# Antibody Fv design against a bacterial CsbD family protein

The starting design is an antibody Fv that sits on an acidic, largely helical face of its target, a bacterial CsbD family protein.

Target sequence: MNWDQIEGRWKQMRGHVKREWGRLTDDDLDEIEGQQEKLVGLVQEAYGVKREEADRQVRNWFDRL

Starting design: VH: EVKLVESGGGLVKPGGSLKLSCTASGIILSKFSLSWVRQIPEKRLEWVASILRLGRIKYPDSVKGRFTISRDNVRNILYLQMSSLRSEDTALYYCARNRQFDYWGQGTLVTVSS VL: DIVMTQAAFSNPVTLGTSASISCRSTKSLLDSDGTNNLYWYLQKPGQSPQLLIYQVSNRYSGVPDRFSSSGSGTDFTLRISRVEAEDVGVYYCAQSSLAPYTFGGGTKLEIK

Predicted structure:
Amino acid sequence: MNWDQIEGRWKQMRGHVKREWGRLTDDDLDEIEGQQEKLVGLVQEAYGVKREEADRQVRNWFDRL
Amino acid sequence: EVKLVESGGGLVKPGGSLKLSCTASGIILSKFSLSWVRQIPEKRLEWVASILRLGRIKYPDSVKGRFTISRDNVRNILYLQMSSLRSEDTALYYCARNRQFDYWGQGTLVTVSS
Amino acid sequence: DIVMTQAAFSNPVTLGTSASISCRSTKSLLDSDGTNNLYWYLQKPGQSPQLLIYQVSNRYSGVPDRFSSSGSGTDFTLRISRVEAEDVGVYYCAQSSLAPYTFGGGTKLEIK
Repeated sequence: MNWDQIEGRWKQMRGHVKREWGRLTDDDLDEIEGQQEKLVGLVQEAYGVKREEADRQVRNWFDRL
Repeated sequence: EVKLVESGGGLVKPGGSLKLSCTASGIILSKFSLSWVRQIPEKRLEWVASILRLGRIKYPDSVKGRFTISRDNVRNILYLQMSSLRSEDTALYYCARNRQFDYWGQGTLVTVSS
Repeated sequence: DIVMTQAAFSNPVTLGTSASISCRSTKSLLDSDGTNNLYWYLQKPGQSPQLLIYQVSNRYSGVPDRFSSSGSGTDFTLRISRVEAEDVGVYYCAQSSLAPYTFGGGTKLEIK
């Protein structure tokens, strides 16, 4: 699966993201719209982690799909 | 203590413009999604604009192209710029926090009348 | 647009008894994660709305446990056990499942 496919199926995929990162709000999920950079940014902000760590978490989640 | 206070309402003629402000204390507005919701007297509530945490903006068709929501993160103020006002825009305008509208201001009245 | 429908008045109730307020939506509010994006608000006379219940089953902070809500899909009910004088006002349901976010017309709680 690639990020274009996540974006195209965001309505189905946002539930998986919400289960992985429970601090993200429904508005955050609407804002993400399946875009990797927005997911990384909101994970960084919501969890107070450095961007490298947020990016690592997102890549690890993506690899498990 | 969280407090949201709307201001800038008043009487305006059809076709006119008005800018509403929502000042906040006790919270940092840039950390939340924010909305304007209006109430026509004795009638239902109507959502009119939202600005999300990263700056995505949403409007219903009834105000799209006429209203602009914005946020000044330095001054901690939410705005609603209204233009091309119509009589049906007459309402009490609230600012509200988050998608679930879990905090509301007191409202500012906008009257659009000849 | 999702239309939210409420009766304009509740059945009048005696203080200390229970009240029920119904809300219906024209489309299912059930999300893919199993939650219903249905919210309840109270607007007391002369005040702004205040959130009571979010996503059907969750009371907002500071809301007494005599407020509860049930339902799924398109039919929802707010229940107020042991109605108090401070509960007087207009009760709104709202959905945030699909923009534009929409509110019911409000149900006025009447006390005998």

HC and LC mark the binder's heavy and light chains, numbered sequentially along each chain rather than by an antibody scheme. CDR-H2 wraps around target Glu31 and reaches target Lys38 and Leu42. CDR-H1 and CDR-H3 meet target Asp27, while CDR-L1 forms a salt bridge with target Lys18.

Structures and outcomes alike are computed, with every effect drawn from comparing modelled interfaces rather than from measurement. Each round mutates the working design, the best so far, and is judged against it.

Round 1. HC p.Arg56Ser, LC p.Ser32Tyr and LC p.Leu98Met are made together. HC Arg56 in CDR-H2 contacts target Asp30 and Glu31 and pairs with Glu33; LC Ser32 grazes target Lys11, and LC Leu98 has no lasting contact. Predicted binding is improved, and this becomes the working design. HC Ser56 gives up the salt bridge but adds a side-chain hydrogen bond to target Glu31, LC Tyr32 rests against target Lys11 and Gln12, and LC Met98 stays clear. LC Asp31 no longer lies near the like-charged target Asp26, and LC Asp33 loses its salt bridge. The new hydrogen bond, added packing or eased repulsion could each contribute.

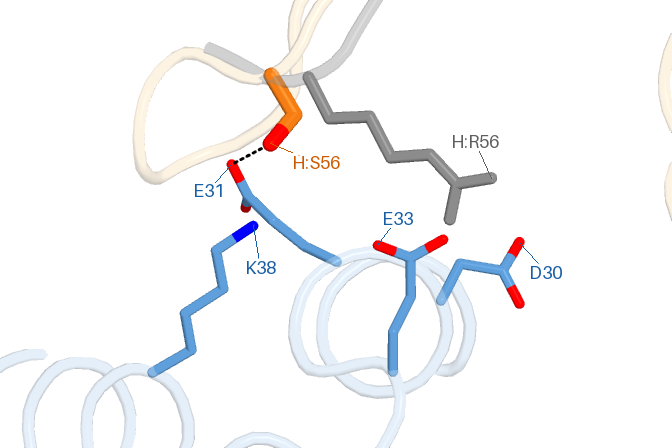
HC p.Arg56Ser near target Asp30, Glu31, Glu33 and Lys38, with the old side chain gray, the new one orange and target residues blue. These views use one predicted model apiece and draw its polar contacts as dashes; the text goes by what most predictions agree on, which may be fewer bonds.

Round 2. HC p.Arg53Lys changes a CDR-H2 residue that pairs with target Asp28, lies against Leu42 and binds Glu31 through its backbone. The mutation is predicted to be neutral and is not kept. Lysine preserves these contacts and also pairs with target Glu45, suggesting that either long, positive side chain serves here.

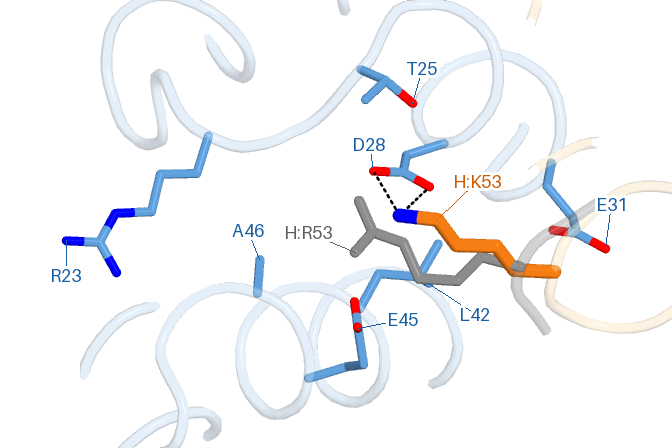
HC p.Arg53Lys with target Asp28, Glu31, Leu42 and Glu45.

Round 3. This round combines HC p.Ser30Tyr, p.Leu52Val and p.Asn98Tyr, one in each heavy-chain CDR. HC Ser30 brushes target Glu45, HC Leu52 lies against target Asp27 and Glu31, and HC Asn98 only just reaches target Asp27. The calculation strongly disfavors the set, which is dropped. The variant has no reliable modelled placement, so contacts cannot explain the result.

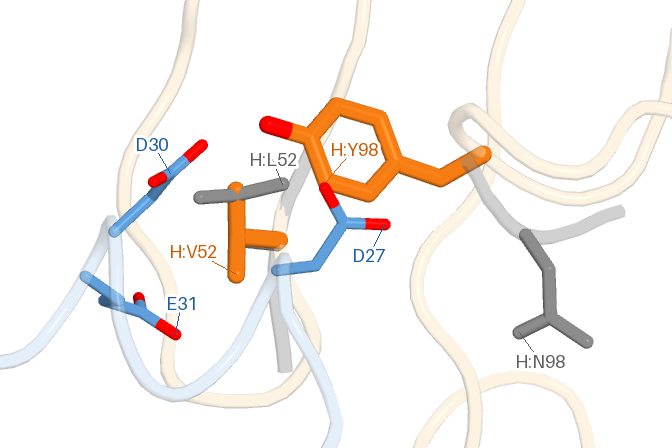
HC p.Leu52Val and p.Asn98Tyr laid onto the earlier design's pose, with target Asp27, Asp30 and Glu31.

Round 4. HC p.Leu52Tyr replaces the leucine lying against target Asp27 and Glu31. The variant is a much better predicted binder and becomes the working design. HC Tyr52 itself packs only against target Glu31, but HC Leu54 now reaches target Gly41 and HC Ser56 hydrogen-bonds to target Lys38. HC Lys58 loses its salt bridge to target Asp30. The broad ring may seat the whole CDR-H2 loop more snugly.

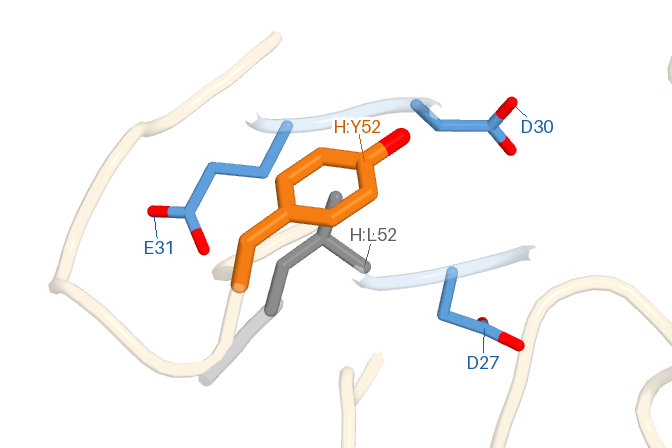
HC p.Leu52Tyr with target Asp27, Asp30 and Glu31.

Round 5. HC p.Ser33Ala is paired with LC p.Ala99Gly. HC Ser33 in CDR-H1 touches and hydrogen-bonds to target Asp27, while LC Ala99 in CDR-L3 has no regular contact. The pair is computed to be favorable and joins the working design. HC Ala33 keeps the packing without the hydrogen bond, HC Tyr52 now also touches target Asp27, and LC Gly99 remains out of contact. Removing the hydroxyl may let the tyrosine settle closer, though the mutations are not tested separately.

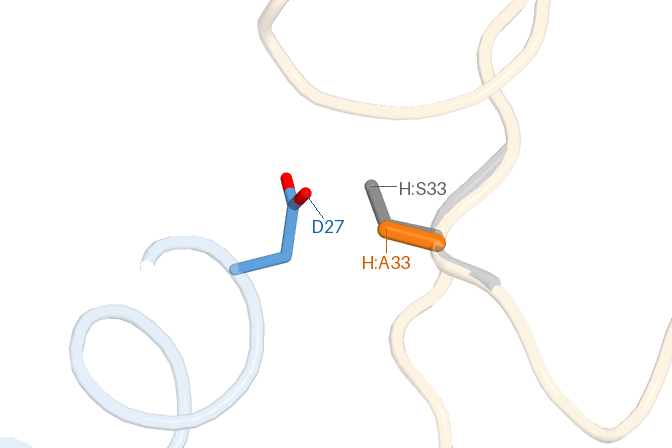
HC p.Ser33Ala with target Asp27.

Round 6. HC p.Arg99Glu reverses a charge in CDR-H3. The arginine lies along target Asp26 and Asp27, binds Asp27 through its backbone and pairs with Asp30, while sitting near the like-charged target Arg14. Predicted binding is sharply reduced, and the arginine stays. Glutamate keeps the backbone bond but loses the salt bridge and puts negative charge beside target Asp27 and Asp30. That repulsion probably outweighs any relief near target Arg14.

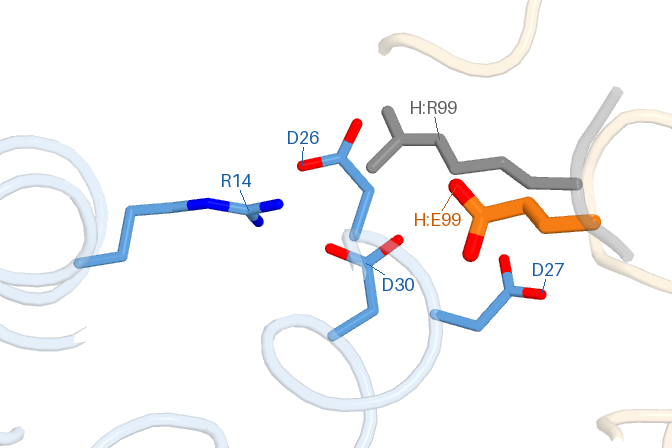
HC p.Arg99Glu with target Arg14, Asp26, Asp27 and Asp30.

Round 7. HC p.Leu54Phe enlarges a CDR-H2 residue nestled among target Glu31, Lys38, Gly41 and Leu42. It is predicted to be highly deleterious and is discarded. Phenylalanine touches the same residues, but neighboring HC Arg53 loses contact with target Leu42. The rigid ring may fit this recess poorly, although the contacts alone hardly explain so large a loss.

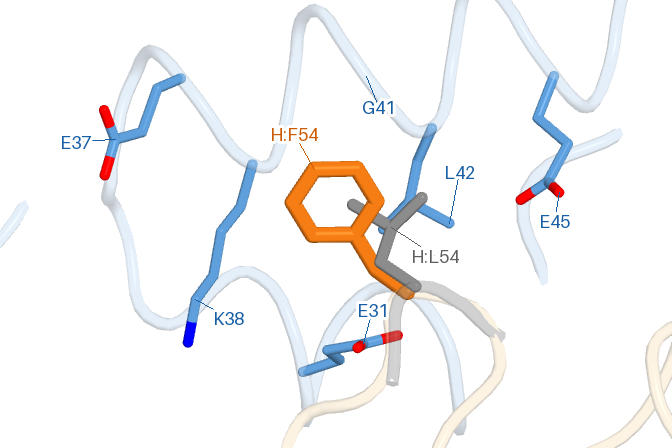
HC p.Leu54Phe with target Glu31, Lys38, Gly41 and Leu42.

Round 8. HC p.Arg99Glu is combined with LC p.Ser97Asp. The arginine pairs with target Asp30, and the CDR-L3 serine has no persistent contact. This variant is a far poorer predicted binder and is set aside. LC Asp97 gains a salt bridge to target Lys11, but HC Glu99 faces target Asp26, Asp27 and Asp30. The new pairing apparently cannot offset that repulsion.

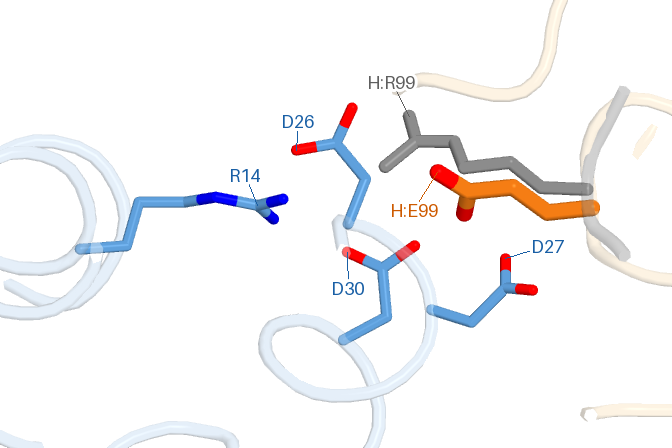
HC p.Arg99Glu with target Arg14, Asp26, Asp27 and Asp30.

Round 9. HC p.Arg99Glu is made with LC p.Thr35Asn. The arginine lies against target Asp26 and Asp27, whereas the CDR-L1 threonine stays off the target. The combination is computed to be very unfavorable and is not adopted. LC Asn35 also stays clear, though LC Asp33 now pairs with target Arg19 and LC Gln55 hydrogen-bonds to target Asp26. HC Glu99, beside target Asp27 and Asp30, is again the likely cause.

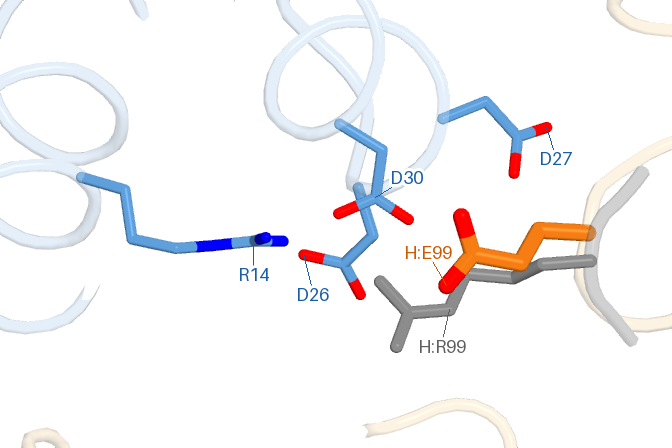
HC p.Arg99Glu with target Arg14, Asp26, Asp27 and Asp30.

Round 10. HC p.Ser56Gly accompanies HC p.Arg99Glu. The serine hydrogen-bonds to target Glu31 and Lys38, and the arginine pairs with target Asp30. Predicted binding is greatly reduced, so neither is kept. HC Gly56 retains only its backbone bond to target Glu31, HC Glu99 meets the same acidic cluster, and LC Gln55 gains a hydrogen bond to target Asp26. Since the charge reversal is so costly alone, the glycine's share is unclear.

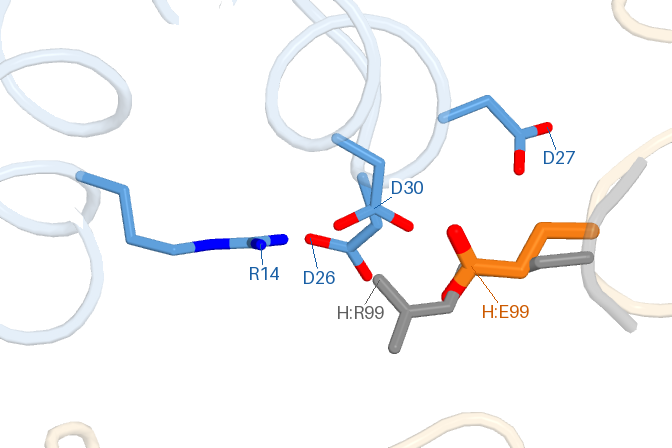
HC p.Arg99Glu with target Arg14, Asp26, Asp27 and Asp30.

Round 11. HC p.Lys58Arg alters a CDR-H2 residue that now pairs with Glu33, in a loop of the target. Predicted binding is essentially unchanged, and the lysine remains. Arginine keeps the salt bridge, touches target Asp30 and hydrogen-bonds to its backbone. The extra contacts seem to add little to the charge that both residues supply.

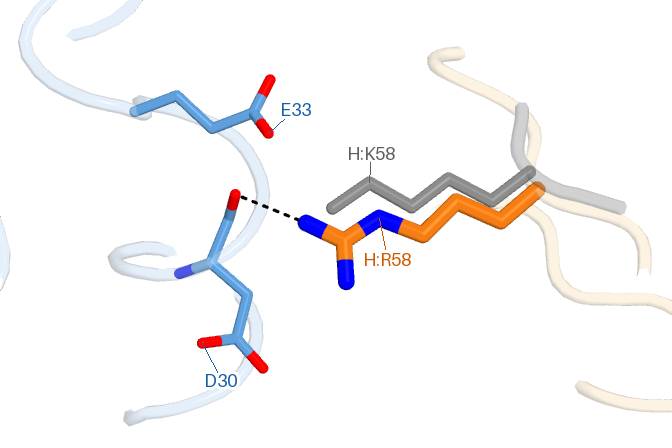
HC p.Lys58Arg with target Asp30 and Glu33.

Round 12. HC p.Asn98Tyr is made alone, at a CDR-H3 position that now rests against target Asp27. It is heavily disfavored by the calculation and is dropped. The tyrosine touches target Asp27 and hydrogen-bonds to Asp30, but HC Tyr52 and HC Arg99 both lose their packing against target Asp27. The ring probably crowds its neighbors, which may also have contributed in round 3.

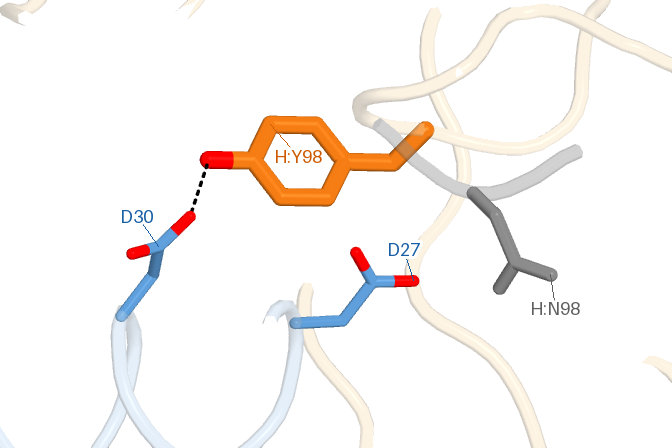
HC p.Asn98Tyr with target Asp27 and Asp30.

Round 13. HC p.Tyr52Arg and p.Leu54Val are made together. The tyrosine covers target Asp27 and Glu31, and the leucine sits among target Glu31, Lys38, Gly41 and Leu42. The pair is predicted to be severely deleterious and is not carried forward. No dependable binding position emerges. Losing the ring and shortening the leucine could each unseat CDR-H2, but their effects cannot be separated.

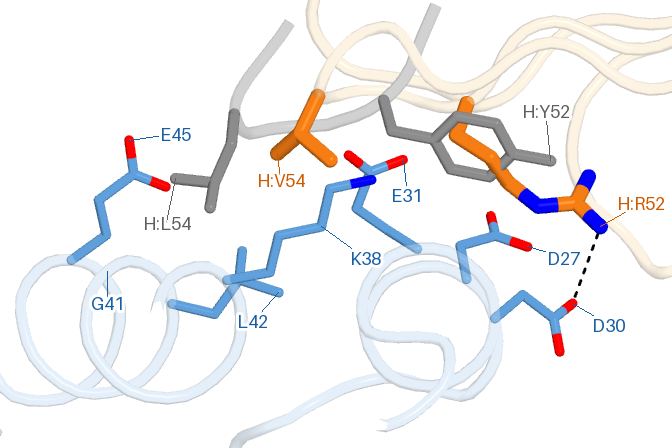
HC p.Leu54Val and p.Tyr52Arg with target Asp27, Glu31, Lys38, Gly41 and Leu42.

Round 14. HC p.Gly55Gln adds a side chain where CDR-H2 binds target Glu31 through the backbone alone. The calculation neither favors nor disfavors it, and the glycine stays. Glutamine keeps that bond and adds no contact, so its side chain probably points toward solvent.

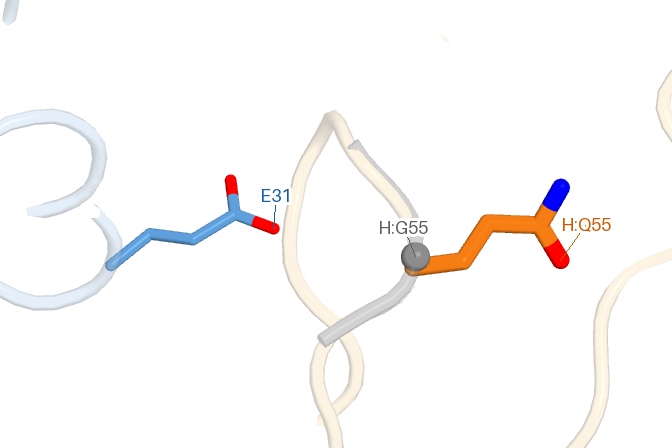
HC p.Gly55Gln with target Glu31.

Round 15. HC p.Gly55Leu is paired with HC p.Ser56Gln. Both original residues bind target Glu31 through the backbone, and the serine's hydroxyl bonds to target Glu31 and Lys38. The variant is a poorer predicted binder and is discarded. The backbone bonds persist, but HC Gln56 hydrogen-bonds to target Glu33 and Lys38, giving up the side-chain bond to Glu31. HC Leu54 also loses contact with target Lys38. The longer glutamine may shift the loop, though an effect of HC Leu55 cannot be excluded.

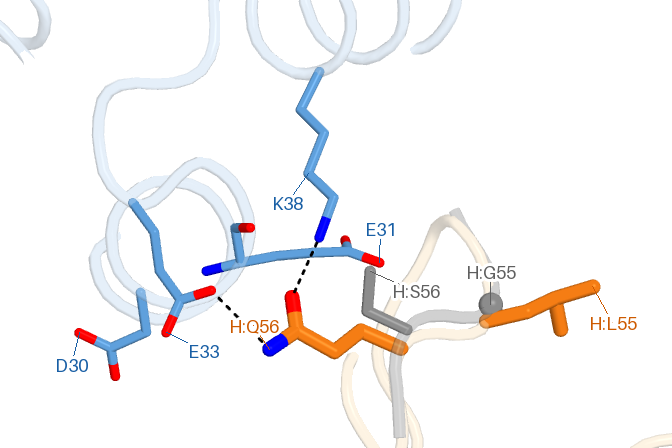
HC p.Ser56Gln and p.Gly55Leu with target Asp30, Glu31, Glu33 and Lys38.

Round 16. HC p.Ala33Asn changes the CDR-H1 alanine that touches target Asp27. It is computed to be unfavorable, and the alanine is retained. Asparagine hydrogen-bonds to target Asp27, HC Arg99 gains a salt bridge to target Asp26, and LC Tyr32 bonds to target Gln12. However, HC Tyr52 no longer touches target Asp27, as was also true with serine at HC position 33. That packing may matter more than the added polar contacts.

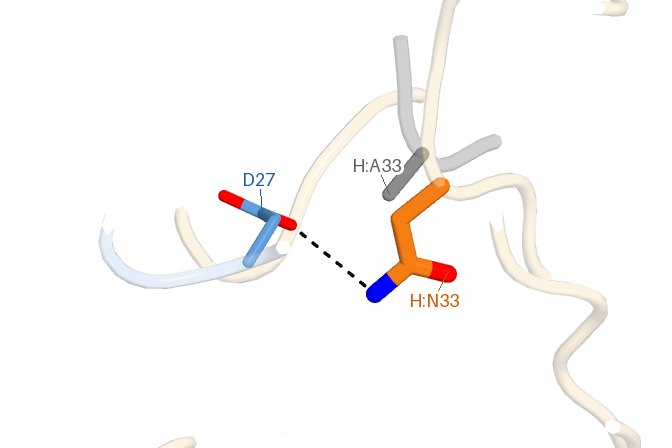
HC p.Ala33Asn with target Asp27.

The best design overall is the working design from round 5, carrying HC p.Ser33Ala, p.Leu52Tyr and p.Arg56Ser with LC p.Ser32Tyr, p.Leu98Met and p.Ala99Gly. Its predicted binding is far better than the starting design's, and its interface is modelled with confidence.

Final design: VH: EVKLVESGGGLVKPGGSLKLSCTASGIILSKFALSWVRQIPEKRLEWVASIYRLGSIKYPDSVKGRFTISRDNVRNILYLQMSSLRSEDTALYYCARNRQFDYWGQGTLVTVSS VL: DIVMTQAAFSNPVTLGTSASISCRSTKSLLDYDGTNNLYWYLQKPGQSPQLLIYQVSNRYSGVPDRFSSSGSGTDFTLRISRVEAEDVGVYYCAQSSMGPYTFGGGTKLEIK

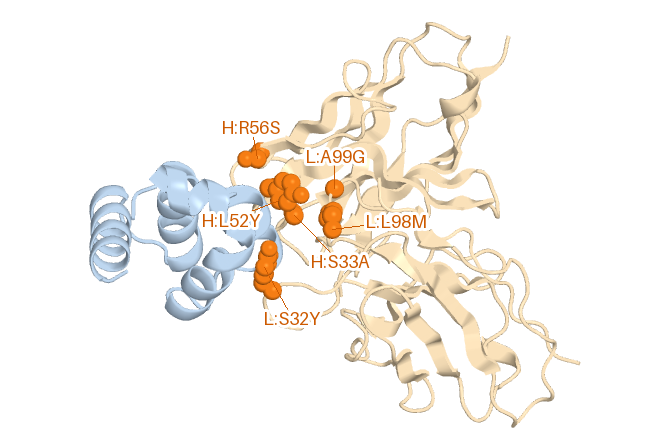
The whole final complex, with the target pale blue, the binder pale orange and side chains that differ from the start as orange spheres.

The predictions favor a binder that fits closely around target Asp27 and Glu31. CDR-H2 carries much of the interface, with backbone bonds from HC positions 53 to 56 converging on target Glu31. Tyrosine at HC 52 gives the clearest gain, and leucine suits HC 54, beside target Gly41 and Leu42. Small side chains appear to fit best at HC 33 and 56, alanine and serine respectively, though both arrive with other mutations, as does LC Tyr32 against target Lys11 and Gln12.

Positive side chains suit the surrounding acidic residues: arginine at HC 99 for target Asp30, and either arginine or lysine at HC 53 and 58 for target Asp28 and Glu33. HC 55 tolerates glutamine as well as glycine. The calculations argue against negative charge at HC 99, aromatic bulk at HC 54 or 98, and added hydrogen bonds that come at the expense of packing around target Asp27.